The binder covers a largely nonpolar surface on a bacterial methylated-DNA--protein-cysteine methyltransferase, where a proline-rich strand and loop run beside a short helix. It is a 79-residue minibinder that faces this surface with its third and fourth helices. All structures and outcomes here are computed, and none comes from an assay.

Target sequence: MAVRGAIKTERAPCVRITRMAILPPPTETPVARPTAAQPIPTPLGLLVAVASDAWLLRLKYADQDQAVVTAAAETTAGNAVTRRTSDQLGEYFAGQRTAFDLPLGPLEESCGVGTAFQRRVWRALMAIPYGRTISYRQLAEAIDQPKASRAVGSANGKNPLSIITPCHRVIATDGGLGGYTGGLRRKEQLLEHEGARLF

Starting binder: MSKLEKVFENLGSNLTEEQVEKVKEAIKEEILDSKLSDKEIFEGFDEFIKKAQKLGNPELVIELSRYFLKIFAEARKKQ

Computed backbone of the complex, before any changes:
């Protein structure tokens, strides 16, 4: 029997999901609520992941962020999101992972983290490849705001997801490190880990 | 070398409940040491993390980290 005549789409990647759910009307969505926090030891020190049931909301160094310390102190367990975060950070520091596959709440308007401008900056950071750097000027250009380097730097510094949203990959135009909320030594270590050159 | 690092170096790779409590006591003592800055306390704990990860018991390392953060938060709220 001839197998010709099959359309190239004969193996659609997935059956279209016939959802029984009625799509809700557009409404304001409540801010995602943290329900879990998990300490994550790393070679750069102690991080804490804070998550809702579905979204990673914050990942910061414990010595730099009181809110994550409080979240860890007030919880007794992580959840599936914080465990995935911990596993992927372990792979990253072991040299086995260069990109993260996590539900990033700060990039979702519905989670209510940050301003629209901040989310544009944070989203643009996700495009910087592992092992590469761009300048603050280039980041401002990437969001079509070429004169906003200082505002972009401020948004970069308010990044709620250390390492995962790679604000450490943004450097000064002259090739110097610029700033890093977690400290310049950590920024240096992250760039060295990734094989990035500073000039 | 911090007191925490010294306590940890004298422990084997498999910790008893008694040994875990000794580590927790050392953590608390270091956090409450009035001669140490917050920076020094976190740096000491970072060195602990490097050694503790070699034990091959990640759940224990997470437990000790949560204990550290809880005691640190408590100590800094009571001014």
């Amino acid at each position: 029997m001839a197998v010709r005549g099959a359309i190239k789409t004969e193996r659609a990647p997935c059956v279209r999901i016939t959802r029984m759910a009625i799509l809700p009307p557009p409404t304001e969505t409540p801010v995602a609520r943290p329900t879990a926090a998990q300490p994550i030891p790393t070679p750069l020190g102690l991080l804490v992941a804070v998550a809702s049931d579905a979204w990673l909301l914050r990942l910061k160094y414990a010595d730099q962020d009181q809110a994550v310390v409080t979240a860890a102190a007030e919880t007794t367990a992580g959840n599936a999101v914080t465990r995935r975060t911990s596993d992927q950070l372990g792979e990253y520091f072991a040299g086995q992972r260069t990109a993260f596959d996590l539900p990033l709440g700060p990039l979702e308007e519905s989670c209510g983290v940050g301003t629209a401008f901040q989310r544009r900056v944070w989203r643009a950071l996700m495009a910087i490849p592992y092992g590469r750097t761009i300048s603050y000027r280039q980041l401002a250009e990437a969001i079509d705001q070429p004169k906003a380097s200082r505002a972009v730097g401020s948004a970069n510094g308010k990044n709620p997801l250390s390492i995962i949203t790679p604000c450490h990959r943004v450097i000064a135009t002259d090739g110097g490190l610029g700033g890093y909320t977690g400290g310049l030594r950590r920024k240096e270590q992250l760039l060295e880990h990734e094989g990035a050159r500073l000039f | 070398m911090s007191k925490l690092e010294k306590v940890f170096e004298n422990l084997g790779s498999n910790l008893t409940e008694e040994q875990v409590e000794k580590v927790k006591e050392a953590i608390k003592e270091e956090i409450l040491d009035s001669k140490l800055s917050d920076k020094e306390i976190f740096e000491g704990f970072d060195e602990f993390i490097k050694k503790a990860q070699k034990l091959g018991n990640p759940e224990l390392v997470i437990e000790l980290s949560r204990y550290f953060l809880k005691i640190f938060a408590e100590a800094r709220k009571k001014q």

Substitutions are always in the binder. Each mutant is made from the baseline, the best design so far, and compared with it.

## Mutant 1

Would swapping the baseline for the S65L, L69F mutant improve binding?

Prediction: No, it is a large setback. Both positions are on helix 4. L65 touches target P39 and L46, as serine does. F69 keeps leucine's partners, target P39, L46, V69 and A72, and adds V48 and A62. However, binder V61 loses target P41, and binder R66 loses P39. The extra bulk may push these neighbours away.

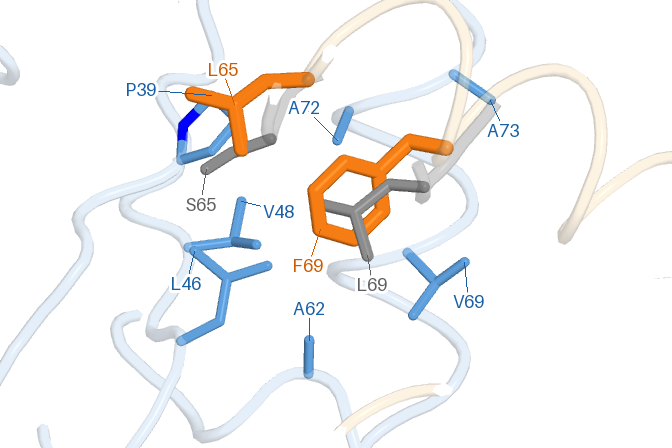
L69F and S65L near target P39, L46, V48 and V69, with old side chains gray, new ones orange and target residues blue. Dashes in these pictures mark polar contacts in a single prediction; the description keeps to bonds found in a majority of the models.

## Mutant 2

Do F68Y and L69M weaken the interaction?

Prediction: Yes, they weaken it greatly. On helix 4, F68 only grazes target L46, and Y68 has no stable target contact. M69 retains leucine's contacts and also reaches target V48. These small differences do not explain so large a drop.

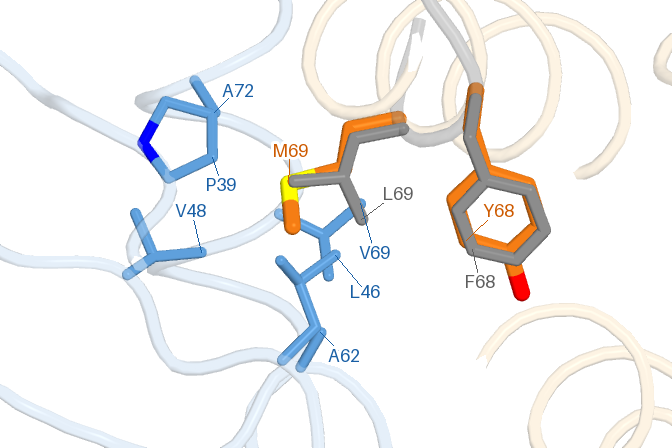
L69M and F68Y with target P39, L46, V48 and V69.

## Mutant 3

What do F42Y and S65R do to the interaction?

Prediction: They loosen it sharply. The binder adopts a different pose. Position 42, on helix 3, leaves target A62 and D63 for P39. Position 65 leaves target P39 and L46, and its arginine hydrogen-bonds to the backbone of target A72, A73 and T75. A long, charged side chain may not fit the serine's nonpolar site, though the tyrosine could also drive the move.

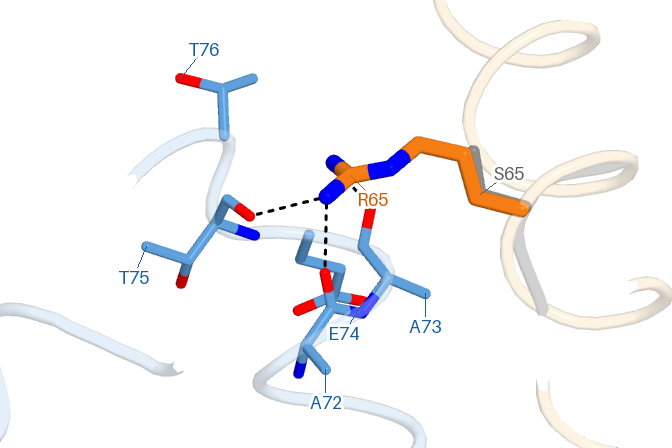
S65R near target A72, A73 and T75, with the old binder laid onto the new pose.

## Mutant 4

How do F42I, I62V and R66S affect recognition of the target?

Prediction: Recognition suffers badly. I42 still meets target A62 and D63, and V62, on helix 4, gains target P41. The clearest loss is at nearby position 66. Arginine hydrogen-bonds to the backbone of target A37, A72 and T75 and rests against P39, T76 and A77, whereas serine merely brushes P39. Losing that network probably contributes.

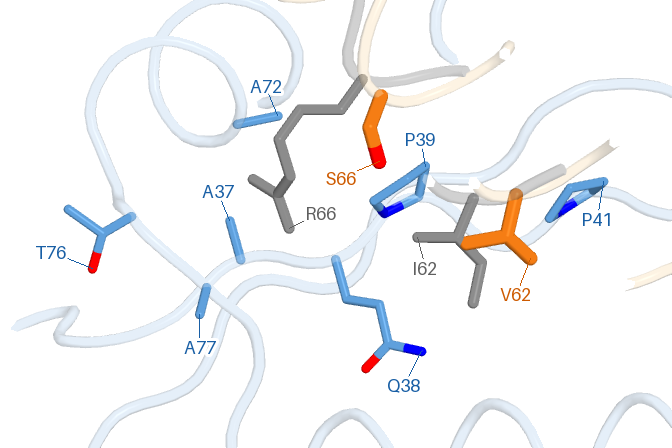
R66S and I62V with target A37, P39, P41 and A72.

## Mutant 5

Is the pair I49D and I62F neutral for binding?

Prediction: No, it is detrimental. D49, on helix 3, lies against target P41 as isoleucine does, but brings a charge to a proline ring that cannot compensate it, a plausible cost. F62, despite its size, only skims target Q38 and P39, like the isoleucine it replaces.

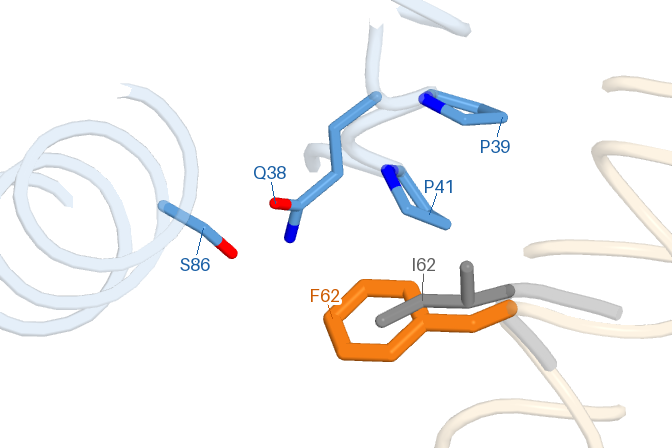
I62F beside target Q38, P39 and P41.

## Mutant 6

Would the V61T, F68W mutant bind better than the baseline?

Prediction: No, it is a setback. T61, on helix 4, keeps valine's contact with target P41 but puts a hydroxyl at a nonpolar site. W68 loses phenylalanine's faint touch on target L46, and binder R66 loses its hydrogen bond to the target A72 backbone. Either substitution could be responsible.

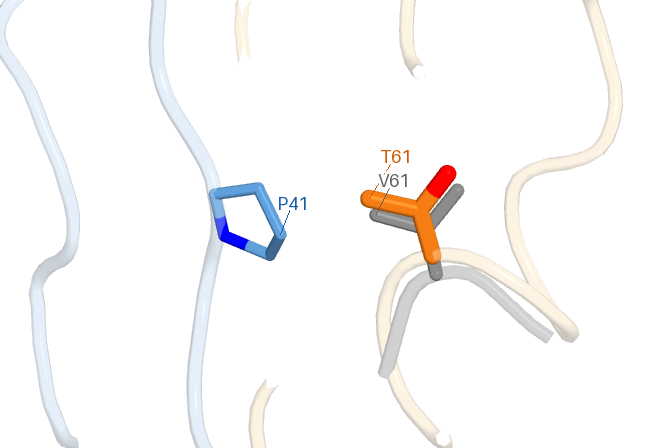
V61T next to target P41.

## Mutant 7

Do F42V, I49L and R66A weaken the interaction?

Prediction: Yes, considerably. V42 keeps target D63 but no longer reaches A62. Alanine at 66 has none of arginine's hydrogen bonds and scarcely meets target P39. L49 adds target L46 to its P41 contact, and binder L69 picks up V48, but these nonpolar gains apparently cannot cover the losses.

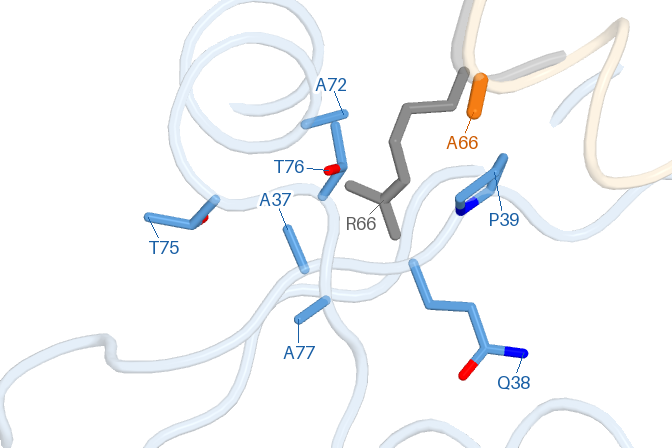
R66A with target A37, P39, A72 and T75.

## Mutant 8

What happens to the interaction with F42G and I49V?

Prediction: It loosens greatly. Glycine removes the ring that covers target A62 and D63, leaving no lasting contact, and it tends to destabilise helices. V49 still touches target P41, while binder R66 loses its bond to the target A72 backbone. Position 42 is the likelier cause, since the change at 49 is mild.

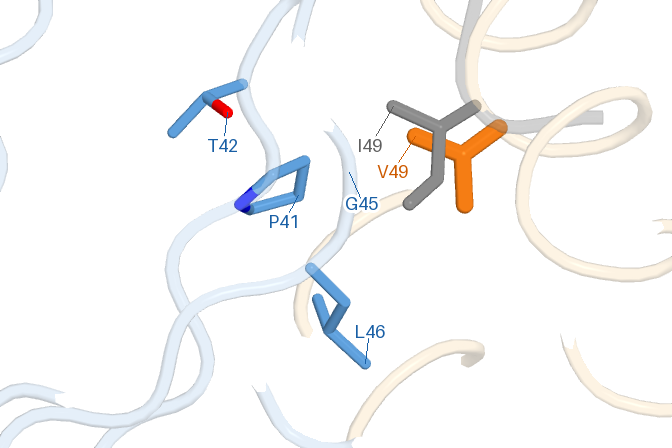
I49V near target P41, T42, G45 and L46.

## Mutant 9

How well does the binder recognise the target with F42I, L69Q and K70G?

Prediction: Recognition suffers severely. No reliable pose emerges, so the new contacts are unknown. In the baseline, F42 covers target A62 and D63, L69 sits among target P39, L46, V69 and A72, and K70 leans on target A73. A polar amide in the leucine's hydrophobic site and a glycine within helix 4 are both plausible liabilities.

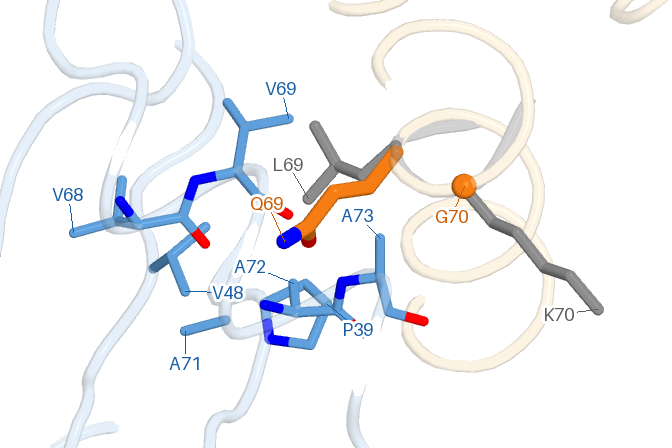
L69Q and K70G laid onto the earlier design's pose, near target P39, V69, A72 and A73.

## Mutant 10

Are F42L, R66H and K70R neutral as far as binding goes?

Prediction: No, they are strongly detrimental. L42 holds target D63 but loses A62. H66 retains target P39, yet seems too short to reach arginine's hydrogen-bond partners. R70 makes less contact with target A73 than lysine does. New contacts from binder Q53 to target P41 and T42, and from binder F72 to target V69, do not rescue the mutant.

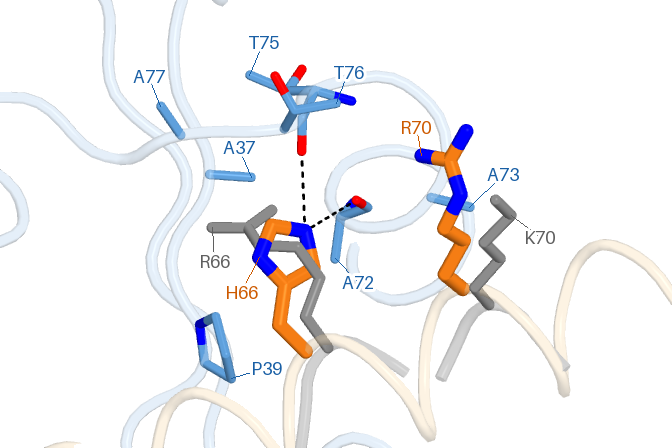
R66H and K70R with target A37, P39, A72, A73 and T75.

## Mutant 11

Would adopting F45L, I49T and V61F improve binding?

Prediction: No, it is a step back. L45, on helix 3, preserves phenylalanine's contact with target L46. T49 touches target T42 and G45 as well as P41, but is more polar than isoleucine. F61 nearly loses the P41 contact that valine makes. Poorer hydrophobic cover of this proline may be the cost.

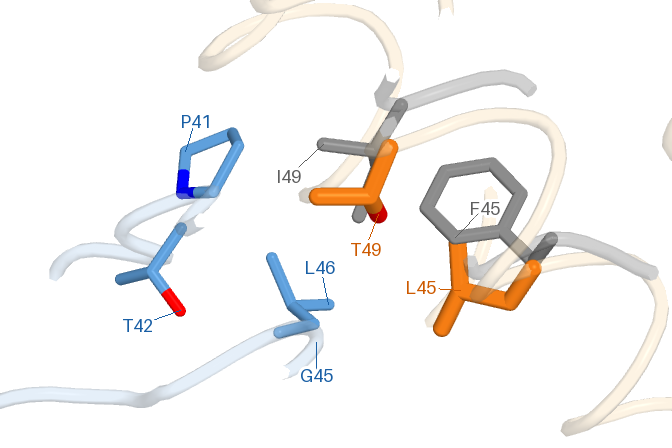
I49T and F45L with target P41, T42, G45 and L46.

## Mutant 12

Do V61A, K70R and A73Y weaken the interaction?

Prediction: No, it is essentially unaffected. A61 largely withdraws from target P41, and R70 from target A73. On helix 4, the original alanine at 73 hardly reaches target V69 and A73, while tyrosine lies against target T70 and A73 and hydrogen-bonds to E74. Binder K50 also gains target P43. Gains and losses may cancel, so the baseline stays.

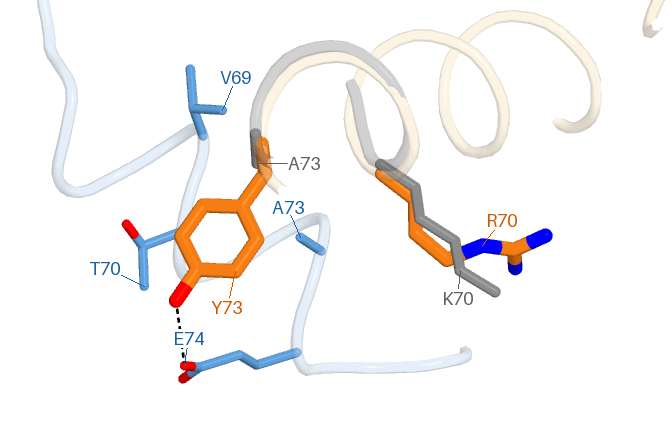
A73Y and K70R beside target V69, T70, A73 and E74.

## Mutant 13

What do Q53L and V61L do to the interaction?

Prediction: They tighten it. On helix 3, Q53 only brushes target P41 and T42, whereas leucine settles against T42 and P43. L61 maintains valine's contact with target P41. Nonpolar side chains plausibly suit this proline-rich loop. The visible gain is at 53, but neither substitution is tested alone. Both enter the new baseline.

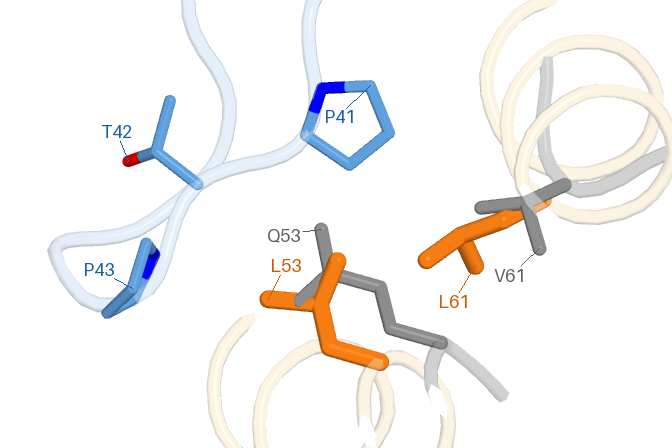
Q53L and V61L with target P41, T42 and P43.

## Mutant 14

What is the effect of I49M, F68Y and L69H on recognition?

Prediction: Recognition suffers heavily. The mutant cannot be placed on the target with confidence. In the baseline, I49 covers target P41 and L46, F68 grazes L46, and L69 fills the site lined by target P39, L46, V69 and A72. Histidine may match that site poorly in both shape and polarity, though the other substitutions could contribute.

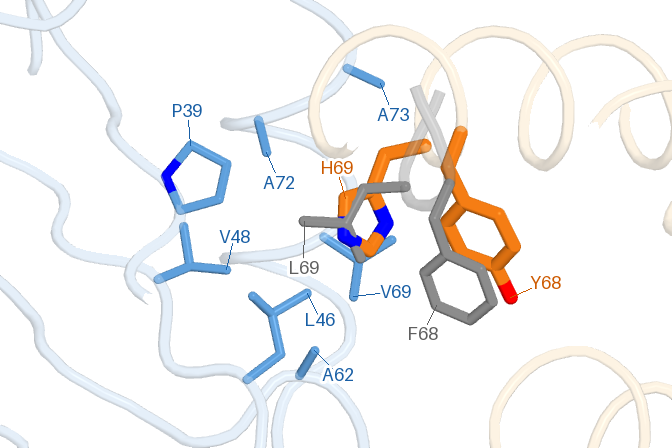
L69H and F68Y near target P39, L46, V69 and A72.

## Mutant 15

Is the combination of F42L, F68N and L69A neutral for binding?

Prediction: No, it is highly detrimental. Again there is no dependable pose. All three large hydrophobic side chains shrink, probably uncovering target A62 at position 42 and leaving a gap beside target L46 and V69 at position 69. F68 hardly meets the target, so asparagine there may instead disturb the binder's own packing.

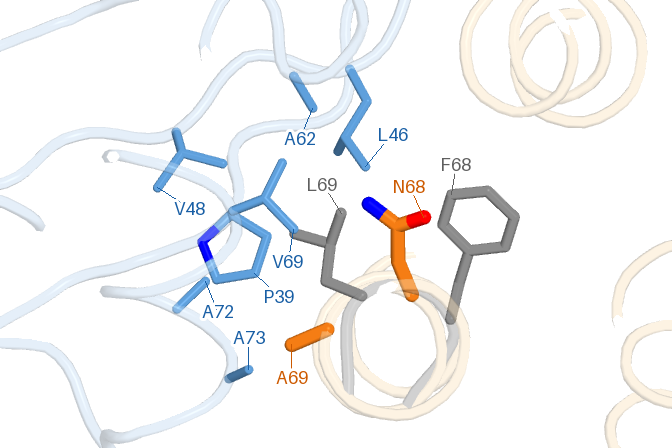
L69A and F68N laid onto the earlier design's pose, near target P39, L46, V69 and A72.

## Mutant 16

Would swapping the baseline for the V20A, I62E, A73V mutant improve binding?

Prediction: Yes, it is an improvement. I62 rests on target P41 in the baseline, while glutamate lies along target Q38 and hydrogen-bonds to it, a natural pairing of carboxylate and amide. V73 firms up alanine's marginal contact with target V69 and A73. Binder K50 gains target L44, and binder L53 gains P41. Position 20, on helix 2, has no steady target contact before or after. The credit cannot be divided, and all three substitutions join the baseline.

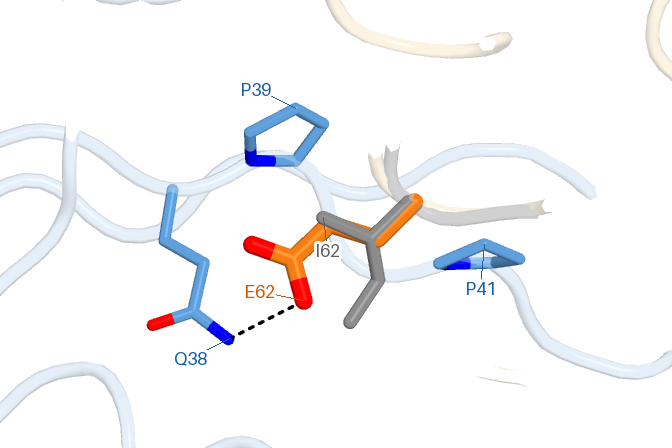
I62E with target Q38, P39 and P41.

## Mutant 17

Do F45Y and D46N weaken the interaction?

Prediction: No, it is about the same. Y45 touches target L46 as phenylalanine does. On helix 3, D46 forms a salt bridge with target R186 but sits near the like-charged D63. Asparagine gives up the bridge and replaces the repulsion with a hydrogen bond to D63, keeping the contact with target G45 and the bond to the L46 backbone. Binder K50 loses target L44. The trade appears even, and the baseline stays.

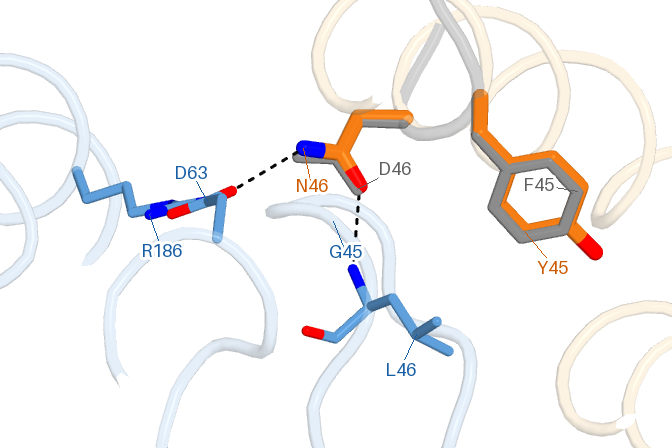
D46N and F45Y with target G45, L46, D63 and R186.

## What the predictions favor

The best design overall is mutant 16, carrying V20A, Q53L, V61L, I62E and A73V. It is predicted to bind better than the starting design, with a confidently modelled interface.

Final binder: MSKLEKVFENLGSNLTEEQAEKVKEAIKEEILDSKLSDKEIFEGFDEFIKKALKLGNPELLEELSRYFLKIFVEARKKQ

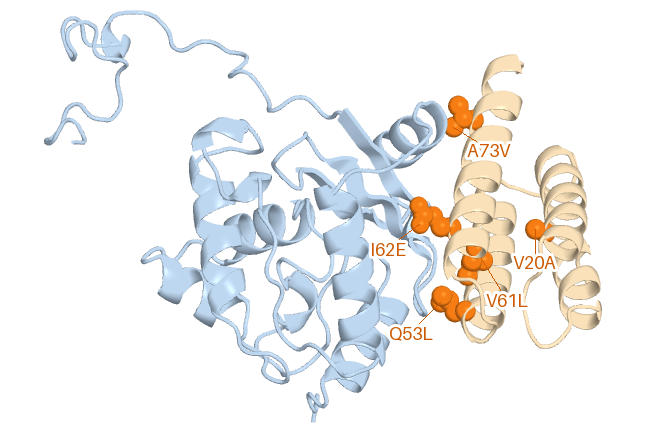
The whole final complex, with the target pale blue, the binder pale orange and side chains that differ from the start as orange spheres.

The predictions favor keeping binder F42 over target A62, D63 and V69, binder L69 against target L46 and V69, and binder R66 bonded to the backbone of target A37, A72 and T75. Every mutant altering one of these is predicted to bind far worse, although each carries other substitutions too.

Around target P41, T42 and P43, they favor aliphatic side chains, namely binder I49, L53 and L61. At the edges, they favor a hydrogen-bond acceptor at 62 for target Q38 and a modest hydrophobic residue at 73 for the target helix. Binder positions 45 and 46 offer some freedom, with tyrosine and asparagine tolerated together.

The changes to avoid, all inferred from combined substitutions, are polar residues at binder 49 or 61, bulk in place of S65, replacement of F68, and shortening of R66. Added contacts alone are a poor guide: this target appears to want nonpolar side chains of the right size, with polar groups placed where they have a partner.